The target was a nucleotidyltransferase from a bacterium of the Terrabacteria group, possibly a single domain of the full protein. Its site was a face of beta strands and an adjoining loop, where exposed aromatic side chains lay among arginines and acidic residues.

Target sequence: MSRLFADPLPAHMEWHEGEPGALRVGNRRLVVVEVVRRWRVDGEWWADGIAREYLTLRTADGLLCDIYGDRRRGEWFLQRVMD

The binder was a nanobody, and it began as: DVQLVESGGGLVQPGGSLRLSCAASESIDDFDPFAWYRQGPGEQRELVAVILPLGEIKYADSVKGRFTISRDNAKNMVYLLMSNLRPEDTAVYYCNRGIDSPWGQGTQVTVSS

Computed backbone of the complex, before any changes:
Amino acid sequence: MSRLFADPLPAHMEWHEGEPGALRVGNRRLVVVEVVRRWRVDGEWWADGIAREYLTLRTADGLLCDIYGDRRRGEWFLQRVMD
Amino acid sequence: DVQLVESGGGLVQPGGSLRLSCAASESIDDFDPFAWYRQGPGEQRELVAVILPLGEIKYADSVKGRFTISRDNAKNMVYLLMSNLRPEDTAVYYCNRGIDSPWGQGTQVTVSS
Repeated sequence: MSRLFADPLPAHMEWHEGEPGALRVGNRRLVVVEVVRRWRVDGEWWADGIAREYLTLRTADGLLCDIYGDRRRGEWFLQRVMD
Repeated sequence: DVQLVESGGGLVQPGGSLRLSCAASESIDDFDPFAWYRQGPGEQRELVAVILPLGEIKYADSVKGRFTISRDNAKNMVYLLMSNLRPEDTAVYYCNRGIDSPWGQGTQVTVSS
């Protein structure tokens, strides 16, 4: 089952030893067990050199979460969830 | 483990057009990012065009208005339509979707009189 969010949901990434450890969305905390896909785009084309990172995370609950953001600002967004 | 295979390169005169193709070995959808890079002789590989998961498309300033990136998810294909080609567009062109993904062989584009 797949759920696409018309407006990406704000999320907070918890980092464990420099890797994604958990994703907080609203009142839920999703424990990350795998980074399935990682894409990083050089911010050369964006103002101030901001790098944007796209991740697909597998959670302990069996979800796949497509998210994006950057590590320096801590602003992450959940785009899609699949189970 | 998505394998990407580039094709469609060749020799073309200045002002000409080419359409590069990138075939994916697995299903792709609108949330898979895809980018075209190129590497000219003695140069570092540079990002040329990208489709981001929200459908946002970005181009390097040097190709804006001349190149168009697109995708056809039903065919598992990503394309780069190159128009009004110039000698400085001569390079090996690569399709890729992630920093940790393996690079393919690329496809050579040569723009010459």

Numbering runs sequentially along each chain, with no antibody scheme. All structures and outcomes here were computed, and no affinity was measured. Each mutant was built on the incumbent, the best design up to that point, and compared with it. Replacements always refer to the binder.

The first mutant combined P53->L and K58->M in CDR2 with I99->E in CDR3. P53 had packed on target Y54, K58 on target W45 and W46, and I99 on target R40. Predicted binding was weaker, and the starting design stayed. The model could not place the mutant with confidence, so the contacts offered no explanation.

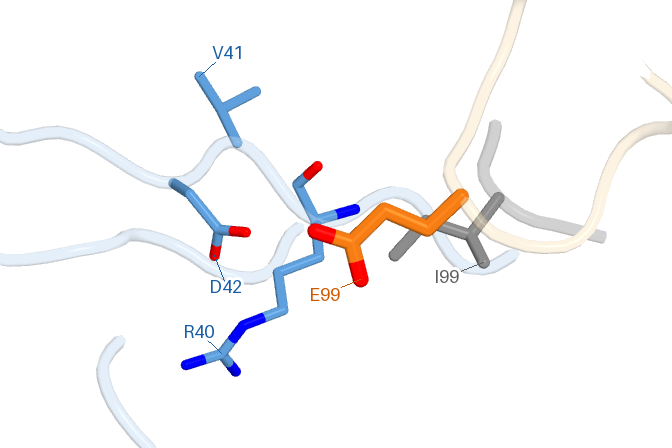
I99->E beside target R40, V41 and D42, with the old side chain in gray, the new one in orange and target residues in blue. Here and below, any dashes link polar atoms that lie close in one sampled model; a bond that most other predictions lack is treated as absent in the text.

P33->N changed a CDR1 proline that rested on target W39. This mutant was predicted to bind more weakly and was dropped. No reliable pose emerged, but a polar amide was plausibly a poor substitute for a nonpolar ring against tryptophan.

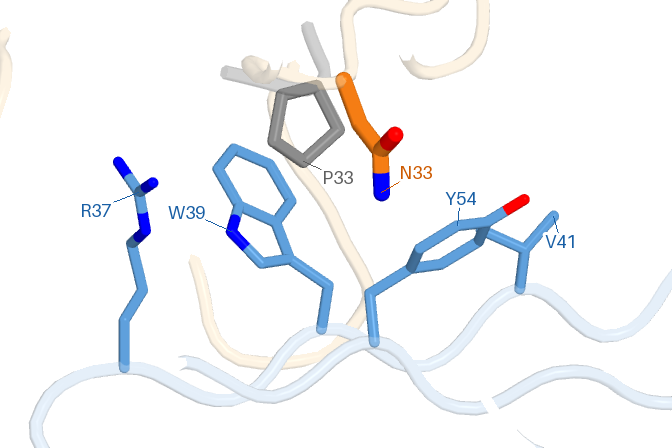
P33->N with target R37, W39, V41 and Y54.

Next came F31->L, L54->R, E56->A and R97->D. F31 had grazed target R37, D66 and R80, L54 had packed on target Q79, and E56 had formed a salt bridge with target R52. R97 had lain on target W39, near the like charge of target R37. By the model, the mutant was less likely to bind, and it was set aside. Its placement was uncertain, and no single replacement could be blamed.

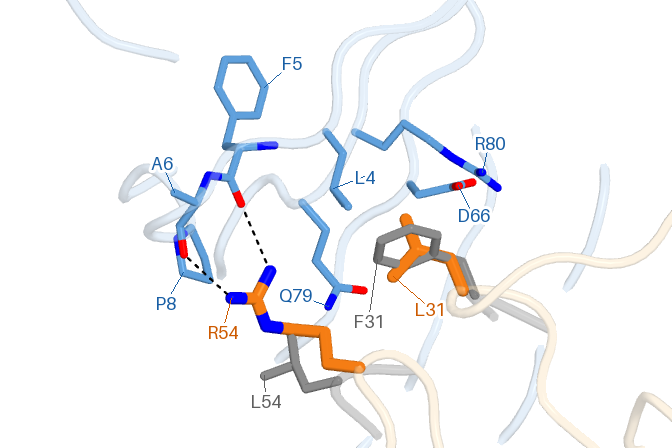
F31->L and L54->R with target residues including L4, D66, Q79 and R80.

D29->S, L52->Y and N96->T altered each of the CDRs. D29 had paired with target R80, L52 had packed on target W46 and Y54, and N96 had no stable contact. The combination was predicted to bind worse and was not kept. Losing the charge pair or crowding the aromatic surface might have mattered, though there was no trustworthy pose to check.

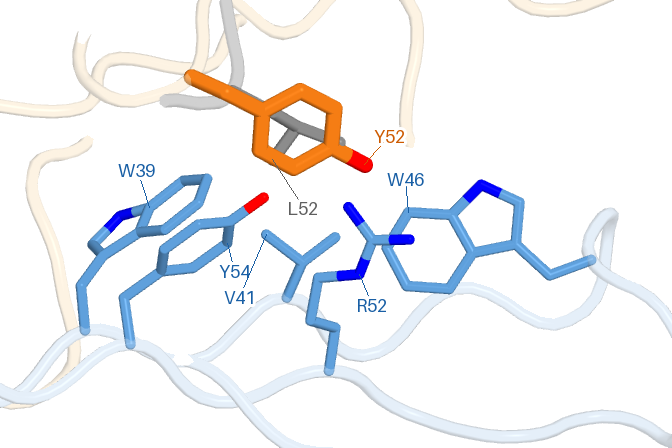
L52->Y among target W39, V41, W46, R52 and Y54.

P33->V returned to the proline on target W39. Predicted binding was essentially unchanged, so the starting design remained the incumbent. Valine packed on target W39 and Y54, while binder L54 lost its contact with target Q79. Set beside the asparagine result, this suggested that compact nonpolar bulk mattered more here than the proline ring itself.

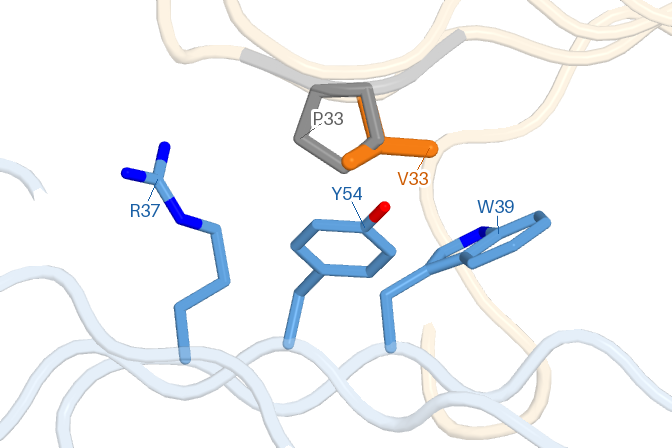
P33->V with target R37, W39 and Y54.

The next mutant carried F31->W, L54->M, K58->Y and I99->R. F31 had only brushed target R37, D66 and R80, while L54 sat on target Q79, K58 on target W45 and W46, and I99 on target R40. Predicted binding was stronger, and this became the incumbent.

The pose shifted. W31 packed against target R37, Y54, D66, I67, Y68 and Q79, made a backbone hydrogen bond to target W39, and hydrogen-bonded to the backbone of target L55. M54 kept the contact with target Q79, Y58 lay on target W46, A47 and I50, and R99 found no steady partner. Binder L47 and V50 also reached target W46, though binder L52 left target Y54. Tryptophan, with its broad ring and hydrogen-bonding NH, looked the likeliest contributor, but it had not been introduced alone.

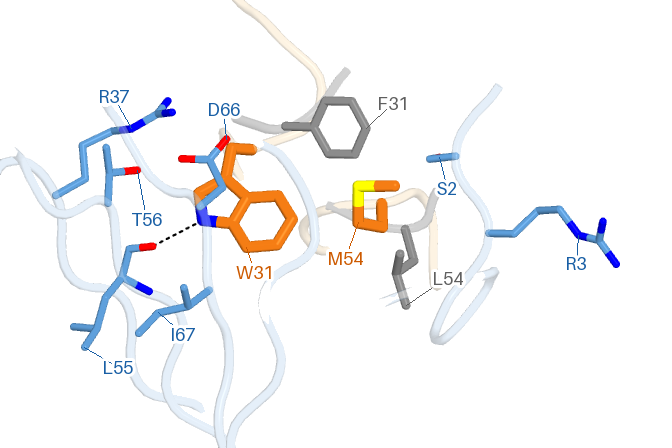
F31->W and L54->M with target residues including R37, L55, T56, D66 and I67.

D29->S, D30->L and L52->R followed. In the new pose D29 bridged target R37 and R80, D30 had no lasting contact, and L52 packed on target W46. The mutant was predicted to bind far more weakly and was discarded. The model settled on no pose. Removing acids and adding an arginine may have been costly against a site already rich in arginine.

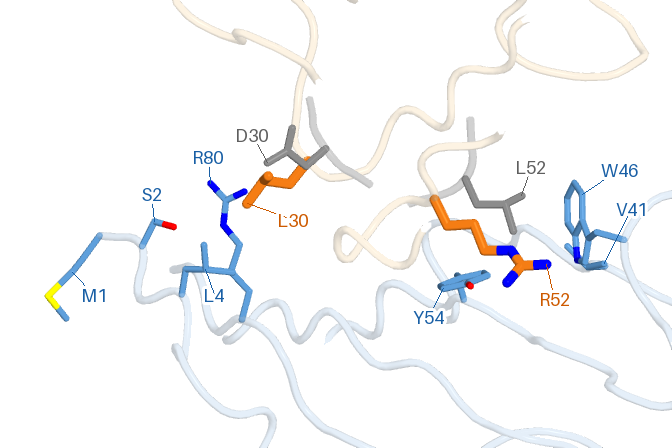
L52->R and D30->L with target residues including L4, V41, W46, Y54 and R80.

Another mutant joined D32->Y, I51->L and R97->T. D32 had formed a salt bridge with target R37, I51 had no regular contact, and R97 had packed on target W39. It was predicted to bind more tightly and took over as the incumbent. Y32 packed on target R37 and W39, T97 only skimmed target W39, and L51 stayed out of the interface. Binder D30 gained a salt bridge with target R80. Aromatic packing and the removal of a positive charge could both have helped, and this mutant could not separate them.

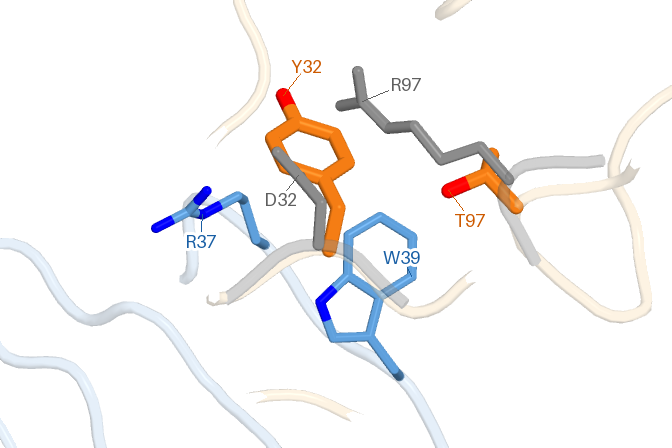
D32->Y and R97->T with target R37 and W39.

V50->A shortened a CDR2 side chain that lay against target W46. The model rated it less likely to bind, so valine stayed. Alanine touched target W45 instead. Binder Y37 and L52 also picked up target W45, and binder W31 packed on target W39, while binder A60 lost target W45. The new contacts apparently did not make up for the valine's cover of target W46.

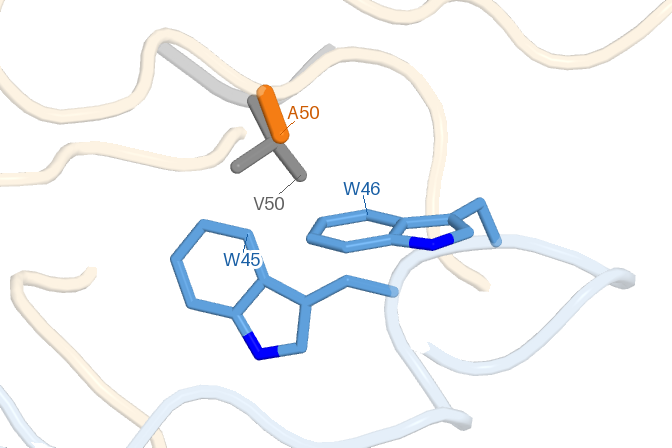
V50->A with target W45 and W46.

D29->N, P33->N, Y58->K and Y59->L came together. D29 had paired with target R37 and R80, close to the like charge of target D66. P33 had packed on target W39, Y58 on target W46 and A47, and Y59 had barely reached target W45. Predicted binding was much weaker, and the incumbent stood. No dependable pose was found. P33->N had already lowered predicted binding alone, but the other replacements could have added to the loss.

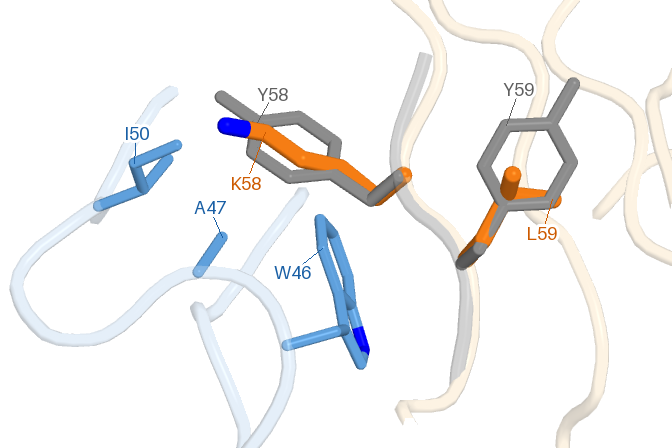
Y58->K and Y59->L, with the mutant laid onto the earlier design's pose, near target W46, A47 and I50.

A35->L enlarged a residue at the end of CDR1 that had no steady contact with the target. This mutant was predicted to bind far better and became the incumbent. The leucine itself only grazed target V41. Elsewhere, binder V2 came onto target W39, binder L47 made a backbone hydrogen bond to target W45, and binder Y58 packed on that same tryptophan, while binder L52 lost touch with target V41. So light a direct contact hardly explained the gain, and leucine may have acted by filling space and settling its neighbors.

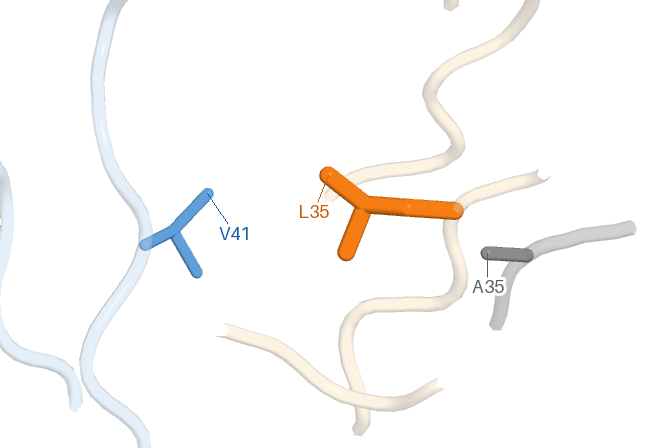
A35->L beside target V41.

T97->R restored the original residue where threonine now packed on target W39. Predicted binding was far weaker, and threonine was retained. Arginine also packed on target W39, but binder V2 no longer did. The long, charged side chain probably crowded this spot or was repelled by target R37. That suggested R97->T had contributed to the earlier gain, although the surroundings had since changed.

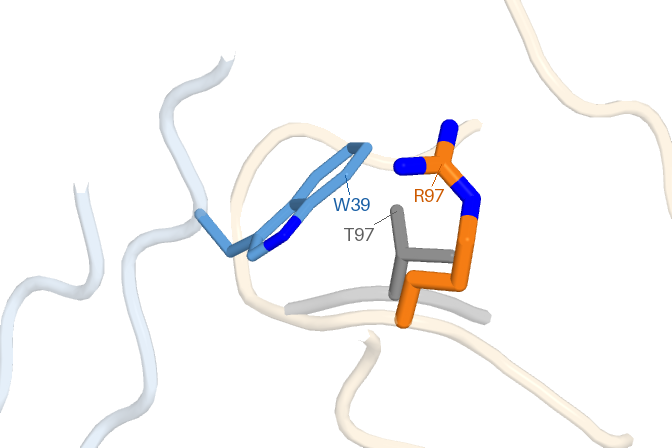
T97->R against target W39.

D29->S, W31->M, L52->W and Y58->F made up the next mutant. D29 had paired with target R37, and W31 had held its broad, hydrogen-bonded seat on the strands. L52 had packed on target W46, and Y58 on target W45 and W46. By the model, binding was much less likely, and none of these replacements was kept. With no credible pose the cause stayed open, though methionine could supply neither the ring nor the NH of tryptophan.

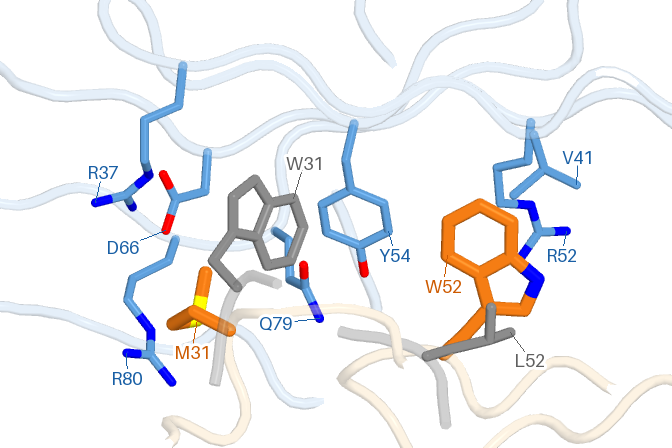
W31->M and L52->W with target residues including R37, R52, Y54, D66 and Q79.

P53->F replaced the CDR2 proline that sat on target Y54. The mutant was predicted to bind far worse and was dropped. Phenylalanine packed on target L4, Q79 and R80 instead. Binder M54 lost target Q79, and binder W31 lost its backbone hydrogen bond to target W39. The large ring seemed to win its contacts at its neighbors' expense, and losing proline may also have loosened the loop.

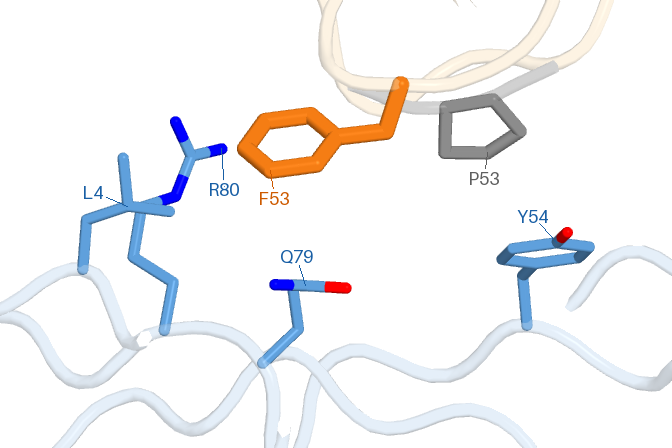
P53->F with target L4, Y54, Q79 and R80.

D29->N, L52->I and Y59->W were then combined. D29 had made its salt bridge with target R37, L52 had rested on target W46, and Y59 had brushed target W45. Predicted binding was much weaker, leaving the incumbent in place. N29 merely grazed target R80, and W59 reached no further than tyrosine had. I52 packed on target W39 and W46, and binder P53 also met target W39. Binder V2 lost that tryptophan, while binder W31 lost both its hydrogen bond to it and its packing on target R37. The missing charge at binder position 29 may have unsettled CDR1, but the isoleucine could also have been responsible.

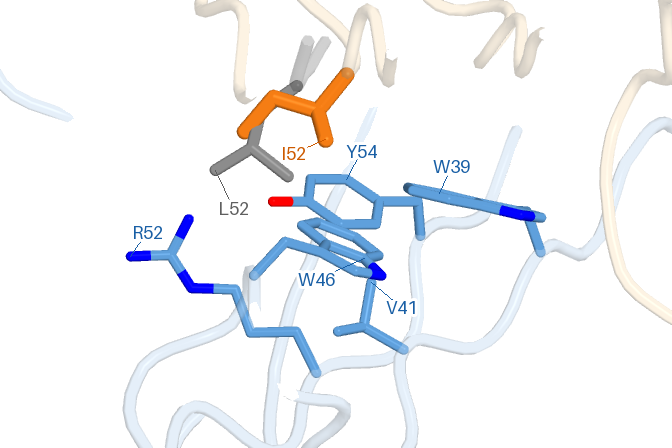
L52->I among target W39, V41, W46, R52 and Y54.

A further mutant carried P33->K, L35->F and D100->E. P33 had packed on target W39 and V41, L35 had lightly touched target V41, and D100 had formed a salt bridge with target R40. It was predicted to bind much more weakly and was not adopted. K33 kept only target W39, F35 grazed target W46, and E100 had no stable partner. Binder L47 gained target W46 and binder Y58 gained target A47. However, L47 lost target E44 and its hydrogen bond to target W45, and binder V2 left target W39. Contacts that had arrived with L35 were thus undone, perhaps because the larger side chains did not fit.

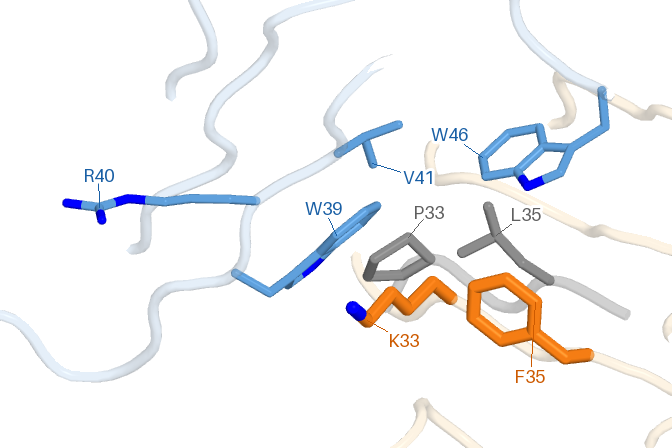
P33->K and L35->F with target W39, R40, V41 and W46.

Y32->D, G98->S and R99->E were tested together. Y32 had packed on target R37 and W39, and G98 had skimmed target R40. R99 had by now packed on target R40 despite their like charges, hydrogen-bonded to it backbone to backbone, and formed a salt bridge with target D42. The model found this mutant far less likely to bind, and the incumbent held. D32 paired with target R37, but S98 and E99 made no steady contact. Binder L47 gained target W46, and binder L52 and P53 gained target W39. Binder V2 and the W31 hydrogen bond both let go of target W39, and binder D30 lost target R80. The restored salt bridge apparently could not offset the lost aromatic packing and CDR3 contacts.

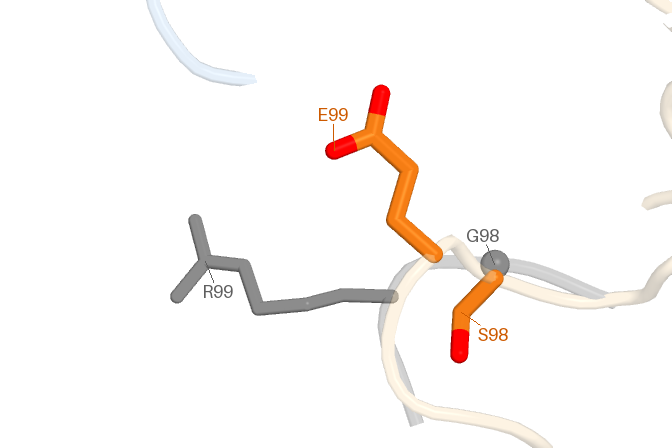
R99->E and G98->S, with the old binder laid onto the new pose and no target residue close enough to be drawn.

The best design overall was the incumbent established by A35->L. It also carried F31->W, D32->Y, I51->L, L54->M, K58->Y, R97->T and I99->R. Its modelled interface was confident, and it was predicted to bind far better than the start.

Final sequence: DVQLVESGGGLVQPGGSLRLSCAASESIDDWYPFLWYRQGPGEQRELVAVLLPMGEIYYADSVKGRFTISRDNAKNMVYLLMSNLRPEDTAVYYCNTGRDSPWGQGTQVTVSS

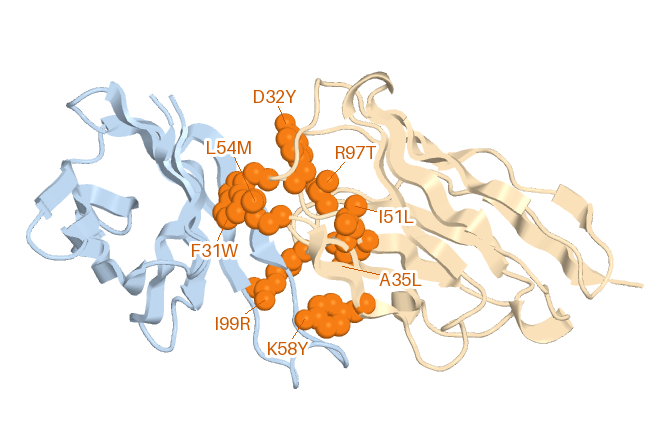
The final complex, with the target in pale blue, the binder in pale orange and side chains that differ from the start as orange spheres.

The predictions favored a binder that covered the target's exposed aromatics with well-fitted, uncharged side chains. Binder W31 had the broadest footprint on the strands. Around target W39, the model preferred a compact nonpolar residue at binder position 33 and threonine over arginine at 97, with binder Y32 and V2 completing the cover. Target W45 and W46 were held by binder L47, V50, L52, Y58 and A60, and binder P53 and M54 covered target Y54, L4 and Q79. Leucine at binder position 35 gave the largest isolated predicted gain while hardly touching the target.

The favored charges were binder D29 and D30 facing target R37 and R80, and binder R99 and D100 facing target D42 and R40, though none was tested alone. Every mutant that replaced binder D29 or L52 was predicted to bind worse, but always with other replacements present. The clearest things to avoid in the binder, by the predictions, were asparagine at 33, alanine at 50, phenylalanine at 53 and arginine at 97.